# A nanobody interface, side chain by side chain

The target is the lichenan-specific phosphotransferase enzyme IIB component from Eubacteriales.

Target sequence: MYNIVLCCVSAVSSSVMVTKIKEACTRDNIKALVWSIGEAGLDLAWSEADVIMLTPQVRHLESKLKERQDRRIPVAVISDKDFAAMDGDAVLKQAIQLIEESKK

Starting nanobody, numbered sequentially along the chain: QVQLVESGGGLVQAGDSLRLSCAASGRTSSDDITGWFRQALGKEREFVAVIIPRIGLKYYTDSVKGRFTISRDNAKNTVYLQMNSLKPEDTAVYYCARPEWPYLGRIRDPENYDYWGQGTQVTVSS

All structures and outcomes here are computed, not measured, and real binding may differ.

## The CDR2 and CDR3 loops

What happens if the binder changes tyrosine 59 to phenylalanine in CDR2 and arginine 108 to tyrosine in CDR3?

Result: Predicted binding is much weaker. Tyr59 hydrogen-bonds to target Glu101, and Arg108 lies against target Glu100 and Lys104. The mutant cannot be placed reliably, perhaps because this acidic patch misses the hydroxyl, the positive charge or both. The starting design remains the incumbent, the best so far.

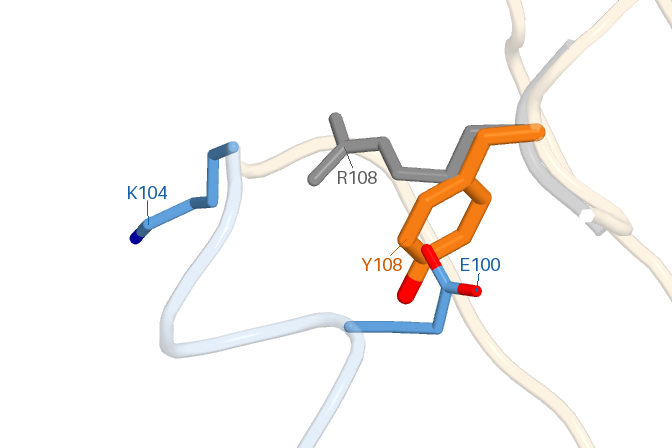
Arginine 108 to tyrosine, overlaid on the incumbent's pose, with the old side chain gray, the new one orange, and target Glu100 and Lys104 blue. Dashes in these pictures mark polar contacts in a single prediction; the text goes by what most predictions agree on, which may be fewer bonds.

What about arginine 54 to serine with tryptophan 101 to glycine?

Result: The pair is predicted to be very harmful. Arg54 forms a salt bridge with target Asp28, while Trp101 touches and hydrogen-bonds to target Asn29. The small replacements probably cannot reach as far, though no dependable complex emerges to show it.

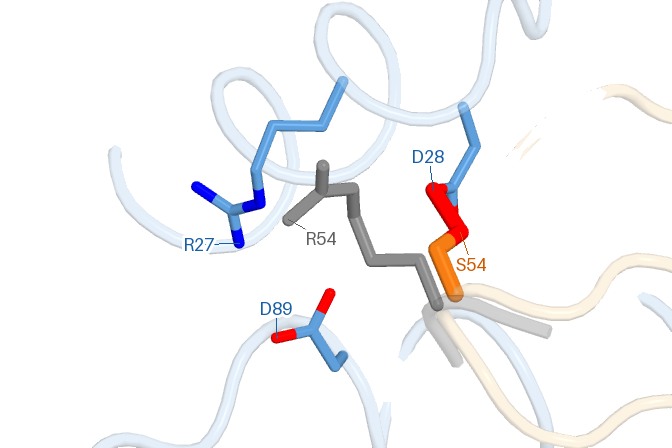
Arginine 54 to serine, beside target Arg27, Asp28 and Asp89.

Suppose arginine 54 to serine comes with tyrosine 59 to valine instead?

Result: Predicted binding is again far weaker, and the arrangement is uncertain. Serine lacks the charge that pairs with target Asp28, and valine lacks a hydroxyl for target Glu101. Either loss could matter.

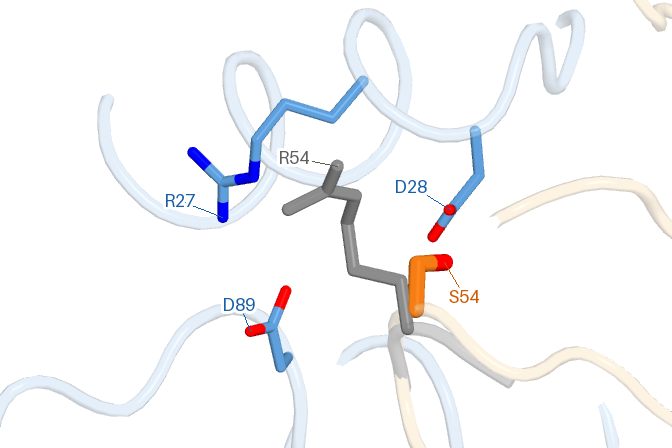
Arginine 54 to serine, overlaid on the incumbent's pose near target Arg27, Asp28 and Asp89.

How does CDR3 take tyrosine 103 to phenylalanine with leucine 104 to alanine?

Result: Predicted binding is stronger, and this mutant becomes the incumbent. The backbone hydrogen bonds to target Asn29 and Lys31 pass from binder position 104 to 103. Ala104 and Pro102 now rest against target Lys31, and Ile33 in CDR1 meets target Ile30. The loop seems to settle differently, though neither substitution can be credited alone.

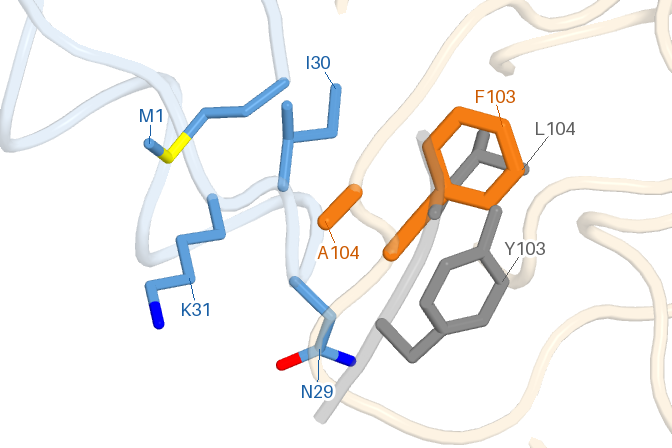
Tyrosine 103 to phenylalanine and leucine 104 to alanine, with target Met1, Asn29, Ile30 and Lys31.

What follows from glycine 56 to aspartate with arginine 106 to tyrosine?

Result: Together they are predicted to be very helpful, and both are kept. Position 56 retains its backbone hydrogen bond to target Lys93. Arg106 sits near the like charge of target Lys104, whereas Tyr106 nestles among target Tyr2, Ile99, Glu100 and Lys103. A neutral ring may relieve repulsion while filling that space. Binder Asp62 also regains a salt bridge to target Lys104, lost in the previous step.

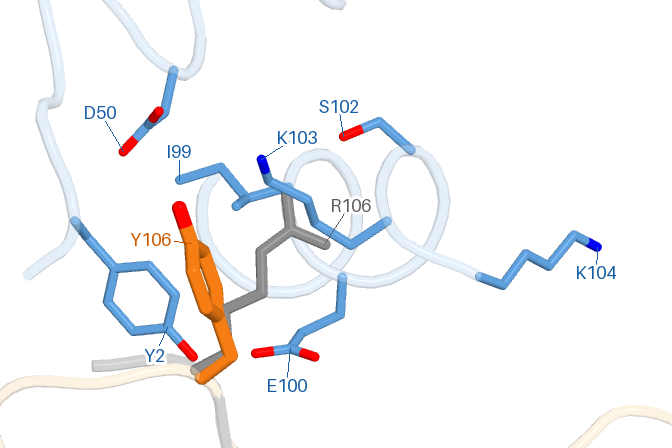
Arginine 106 to tyrosine, among target residues including Tyr2, Ile99, Glu100, Lys103 and Lys104.

## Along the target's helices

Does it matter if CDR2 changes leucine 57 to glutamate?

Result: Predicted binding becomes much weaker, with no trustworthy placement. Leu57 lies across target Lys93, Ile96 and Gln97. The lysine might seem to invite an acid, but the leucine probably covers nonpolar surface, where burying a charge is costly.

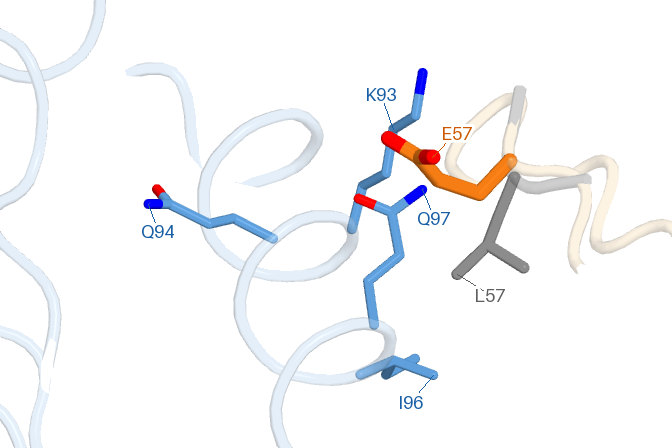
Leucine 57 to glutamate, overlaid on the incumbent's pose beside target Lys93, Gln94, Ile96 and Gln97.

And tryptophan 101 to arginine, alone in CDR3?

Result: This substitution is predicted to be helpful and joins the incumbent. Both side chains lean on target Asn29, which binder Pro102 now touches too. A flexible, polar residue may suit this spot just past a helix, but the contacts explain little.

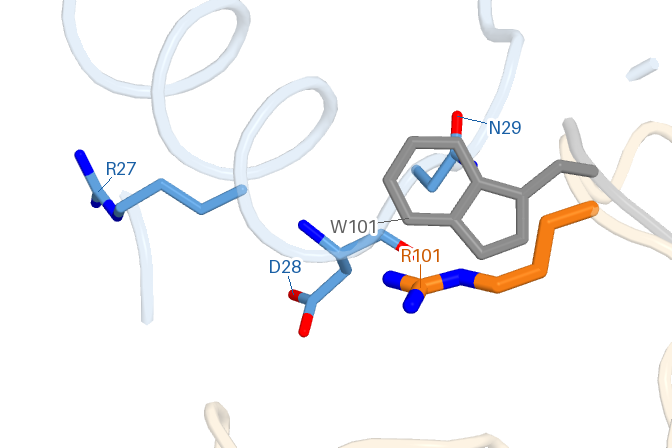
Tryptophan 101 to arginine, near target Arg27, Asp28 and Asn29.

What comes of isoleucine 55 to valine with lysine 58 to serine in CDR2?

Result: The mutant has far weaker predicted binding. Val55 still meets target Asp89, Leu92 and Lys93, and Ser58 gives up only a glancing contact with target Gln97. However, neighboring Arg54 loses its salt bridges to target Asp28 and Asp89, so the damage may be indirect.

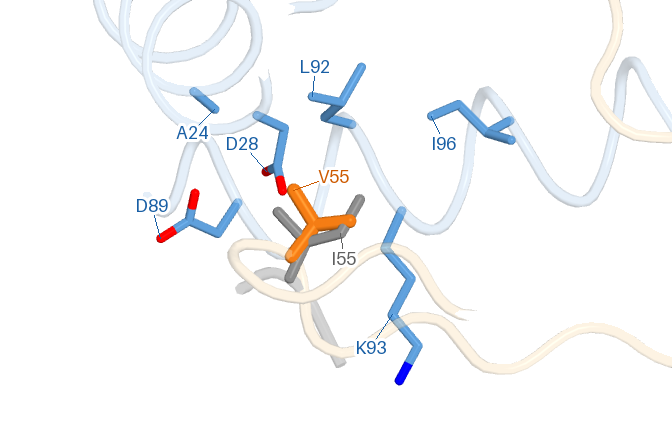
Isoleucine 55 to valine, with target residues including Asp28, Asp89, Leu92 and Lys93.

How about aspartate 56 to glutamate with isoleucine 107 to asparagine?

Result: These are predicted to be very harmful, and no convincing complex forms. In the incumbent, the backbones of these residues bond to target Lys93 and Glu100 respectively, and Ile107 also presses against that glutamate. Polar asparagine may fit there poorly, although the longer acid at 56 could share the blame.

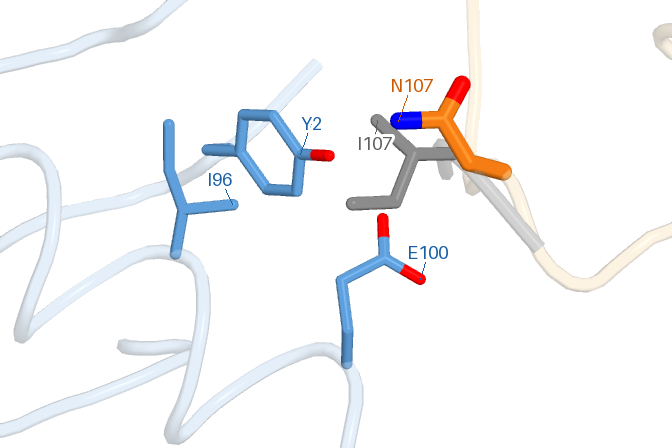
Isoleucine 107 to asparagine, beside target Tyr2, Ile96 and Glu100.

## The rim and the target's N-terminus

What do lysine 58 to arginine in CDR2 and proline 110 to glutamate in CDR3 do?

Result: Predicted binding is stronger, and both carry forward. Arg58, like the lysine, only grazes target Gln97, and position 110 has no lasting contact before or after. Elsewhere, Phe103 reaches target Tyr2, and Tyr106 gains a hydrogen bond to target Asp50, suggesting an effect through loop shape.

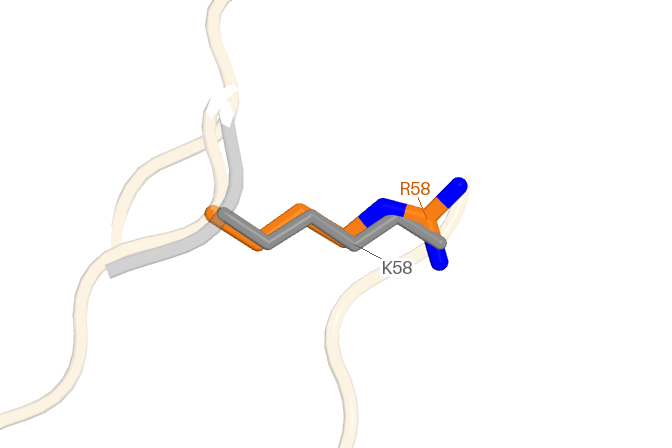
Lysine 58 to arginine, with no target residue near enough to draw.

What if CDR3 changes arginine 101 to alanine and glycine 105 to asparagine?

Result: Much weaker binding is predicted. Ala101 keeps little of the contact with target Asn29, while Asn105, like glycine, merely brushes target Met1 and Tyr2. The newly gained contacts of binder Phe103 and Tyr106 disappear. Lost reach at 101 or lost flexibility at 105 could be responsible.

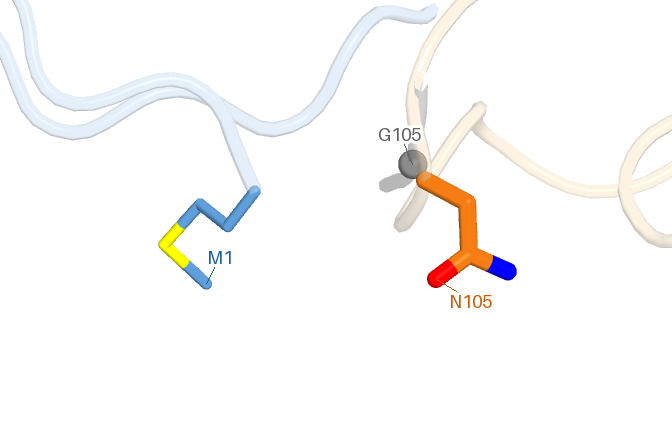
Glycine 105 to asparagine, next to target Met1.

And arginine 101 to lysine with tyrosine 106 to arginine?

Result: The combination is predicted to be harmful. Lys101 hardly reaches target Asn29. Arg106 gains a salt bridge to target Glu100, but leaves target Tyr2, Ile99 and Asp50 and sits near the positive target Lys103. The new ion pair apparently does not cover the combined losses.

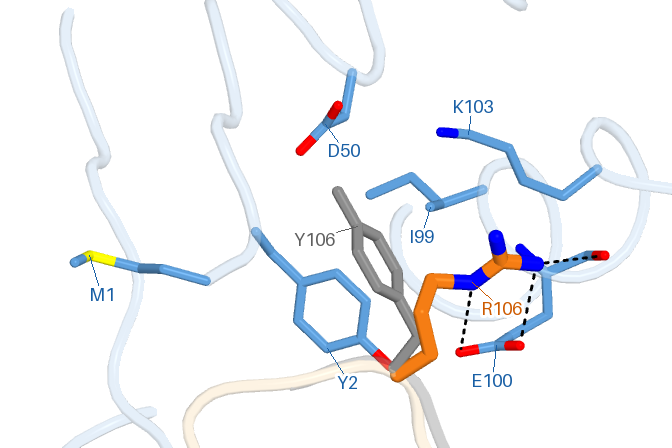
Tyrosine 106 to arginine, with target Met1, Tyr2, Asp50, Ile99, Glu100 and Lys103.

## Around target Tyr2, Ile30 and Glu100

How does the binder fare with phenylalanine 103 to isoleucine and isoleucine 107 to phenylalanine?

Result: Its predicted binding is far weaker. Ile103 keeps the backbone bonds but loses target Tyr2. Phe107 spreads over target Tyr2, Ile30, Ile96 and Glu100, yet its backbone no longer bonds to that tyrosine. The bulkier ring may displace the loop even as it touches more surface.

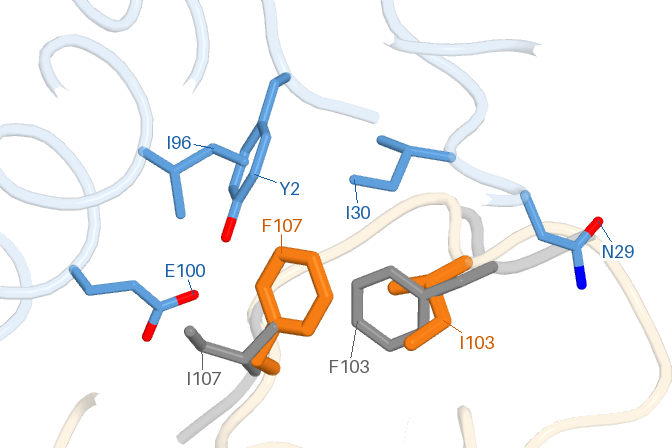
Isoleucine 107 to phenylalanine and phenylalanine 103 to isoleucine, with target Tyr2, Asn29, Ile30, Ile96 and Glu100.

What of isoleucine 52 to arginine with tyrosine 59 to proline in CDR2?

Result: This pair is predicted to be very harmful. Arg52 turns a faint contact with target Ile30 into a firmer one, bringing charge toward a nonpolar side chain. Pro59 stays against target Glu100 but loses the tyrosine's hydrogen bonds to target Glu101. Either change is a plausible cause.

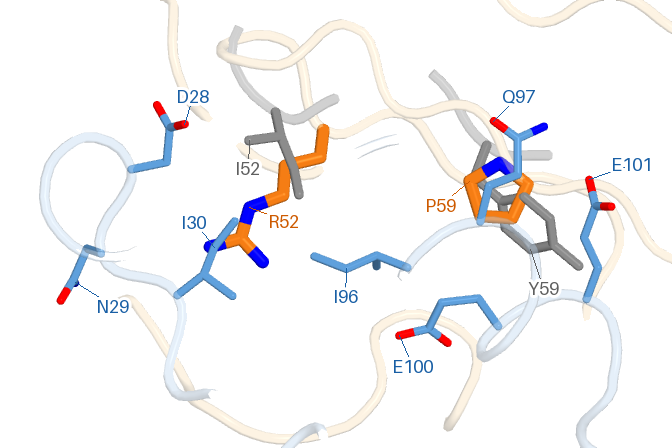
Tyrosine 59 to proline and isoleucine 52 to arginine, with target residues including Ile30, Ile96, Glu100 and Glu101.

What happens when aspartate 56 to glycine and phenylalanine 103 to tyrosine restore two starting residues?

Result: Predicted binding is much weaker. Both positions keep their backbone bonds, but Tyr103 lacks the contact with target Tyr2, and Tyr106 lets go of target Asp50. These modest shifts do not fully explain so large an effect.

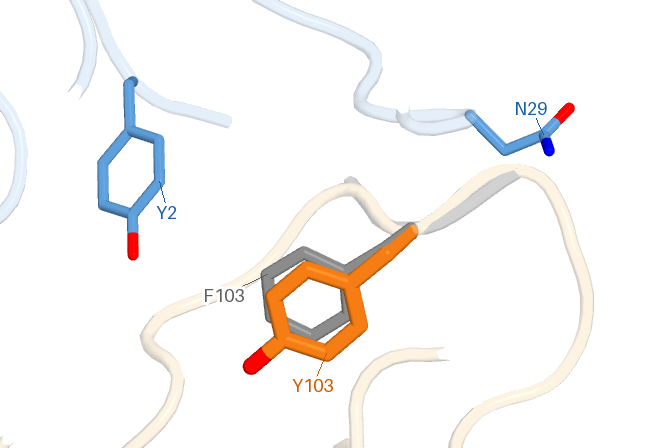
Phenylalanine 103 to tyrosine, near target Tyr2 and Asn29.

Where do arginine 101 to phenylalanine and tyrosine 106 to leucine lead?

Result: They are predicted to be harmless, leaving the design about level, so the incumbent stays. Phe101 maintains contact with target Asn29. Leu106 lies against target Glu100 and Lys103, giving up target Tyr2, Ile99 and Asp50. Those contacts may be dispensable, or Phe101 may compensate.

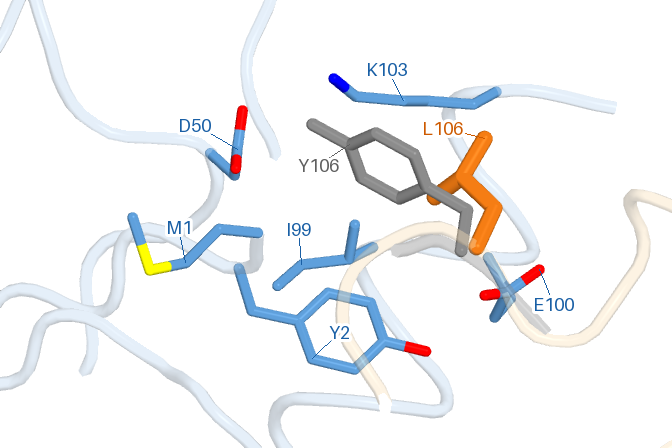
Tyrosine 106 to leucine, with target Met1, Tyr2, Asp50, Ile99, Glu100 and Lys103.

## The whole interface

The best design carries Asp56, Arg58, Arg101, Phe103, Ala104, Tyr106 and Glu110, and its predicted binding is much stronger than that of the start.

Final sequence: QVQLVESGGGLVQAGDSLRLSCAASGRTSSDDITGWFRQALGKEREFVAVIIPRIDLRYYTDSVKGRFTISRDNAKNTVYLQMNSLKPEDTAVYYCARPERPFAGYIRDEENYDYWGQGTQVTVSS

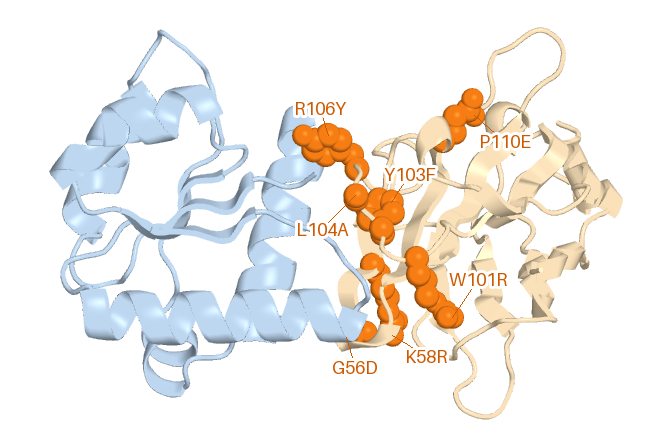
The final complex, with the target pale blue, the binder pale orange, and side chains that differ from the start as orange spheres.

In CDR2, the predictions favor a positive Arg54 for target Asp28 and Asp89, nonpolar Ile55 and Leu57 along the helix around target Lys93, and Tyr59 to hydrogen-bond with target Glu101.

In CDR3, they favor Phe103 with a small Ala104, the loop's backbone pairing with target Asn29 and Lys31. Position 101 appears to need enough reach to rest on target Asn29, with arginine preferred to tryptophan. Near target Glu100, the preference is for a sizable uncharged residue at 106 and isoleucine at 107. Asp56, Arg58 and Glu110 accompany predicted gains without a clear side-chain partner.

The predictions argue against an acid at 57, arginine at 106, asparagine or phenylalanine at 107, and changes that cost Arg54 its salt bridges. Only positions 57 and 101 are varied alone, so the other preferences are inferred from paired substitutions.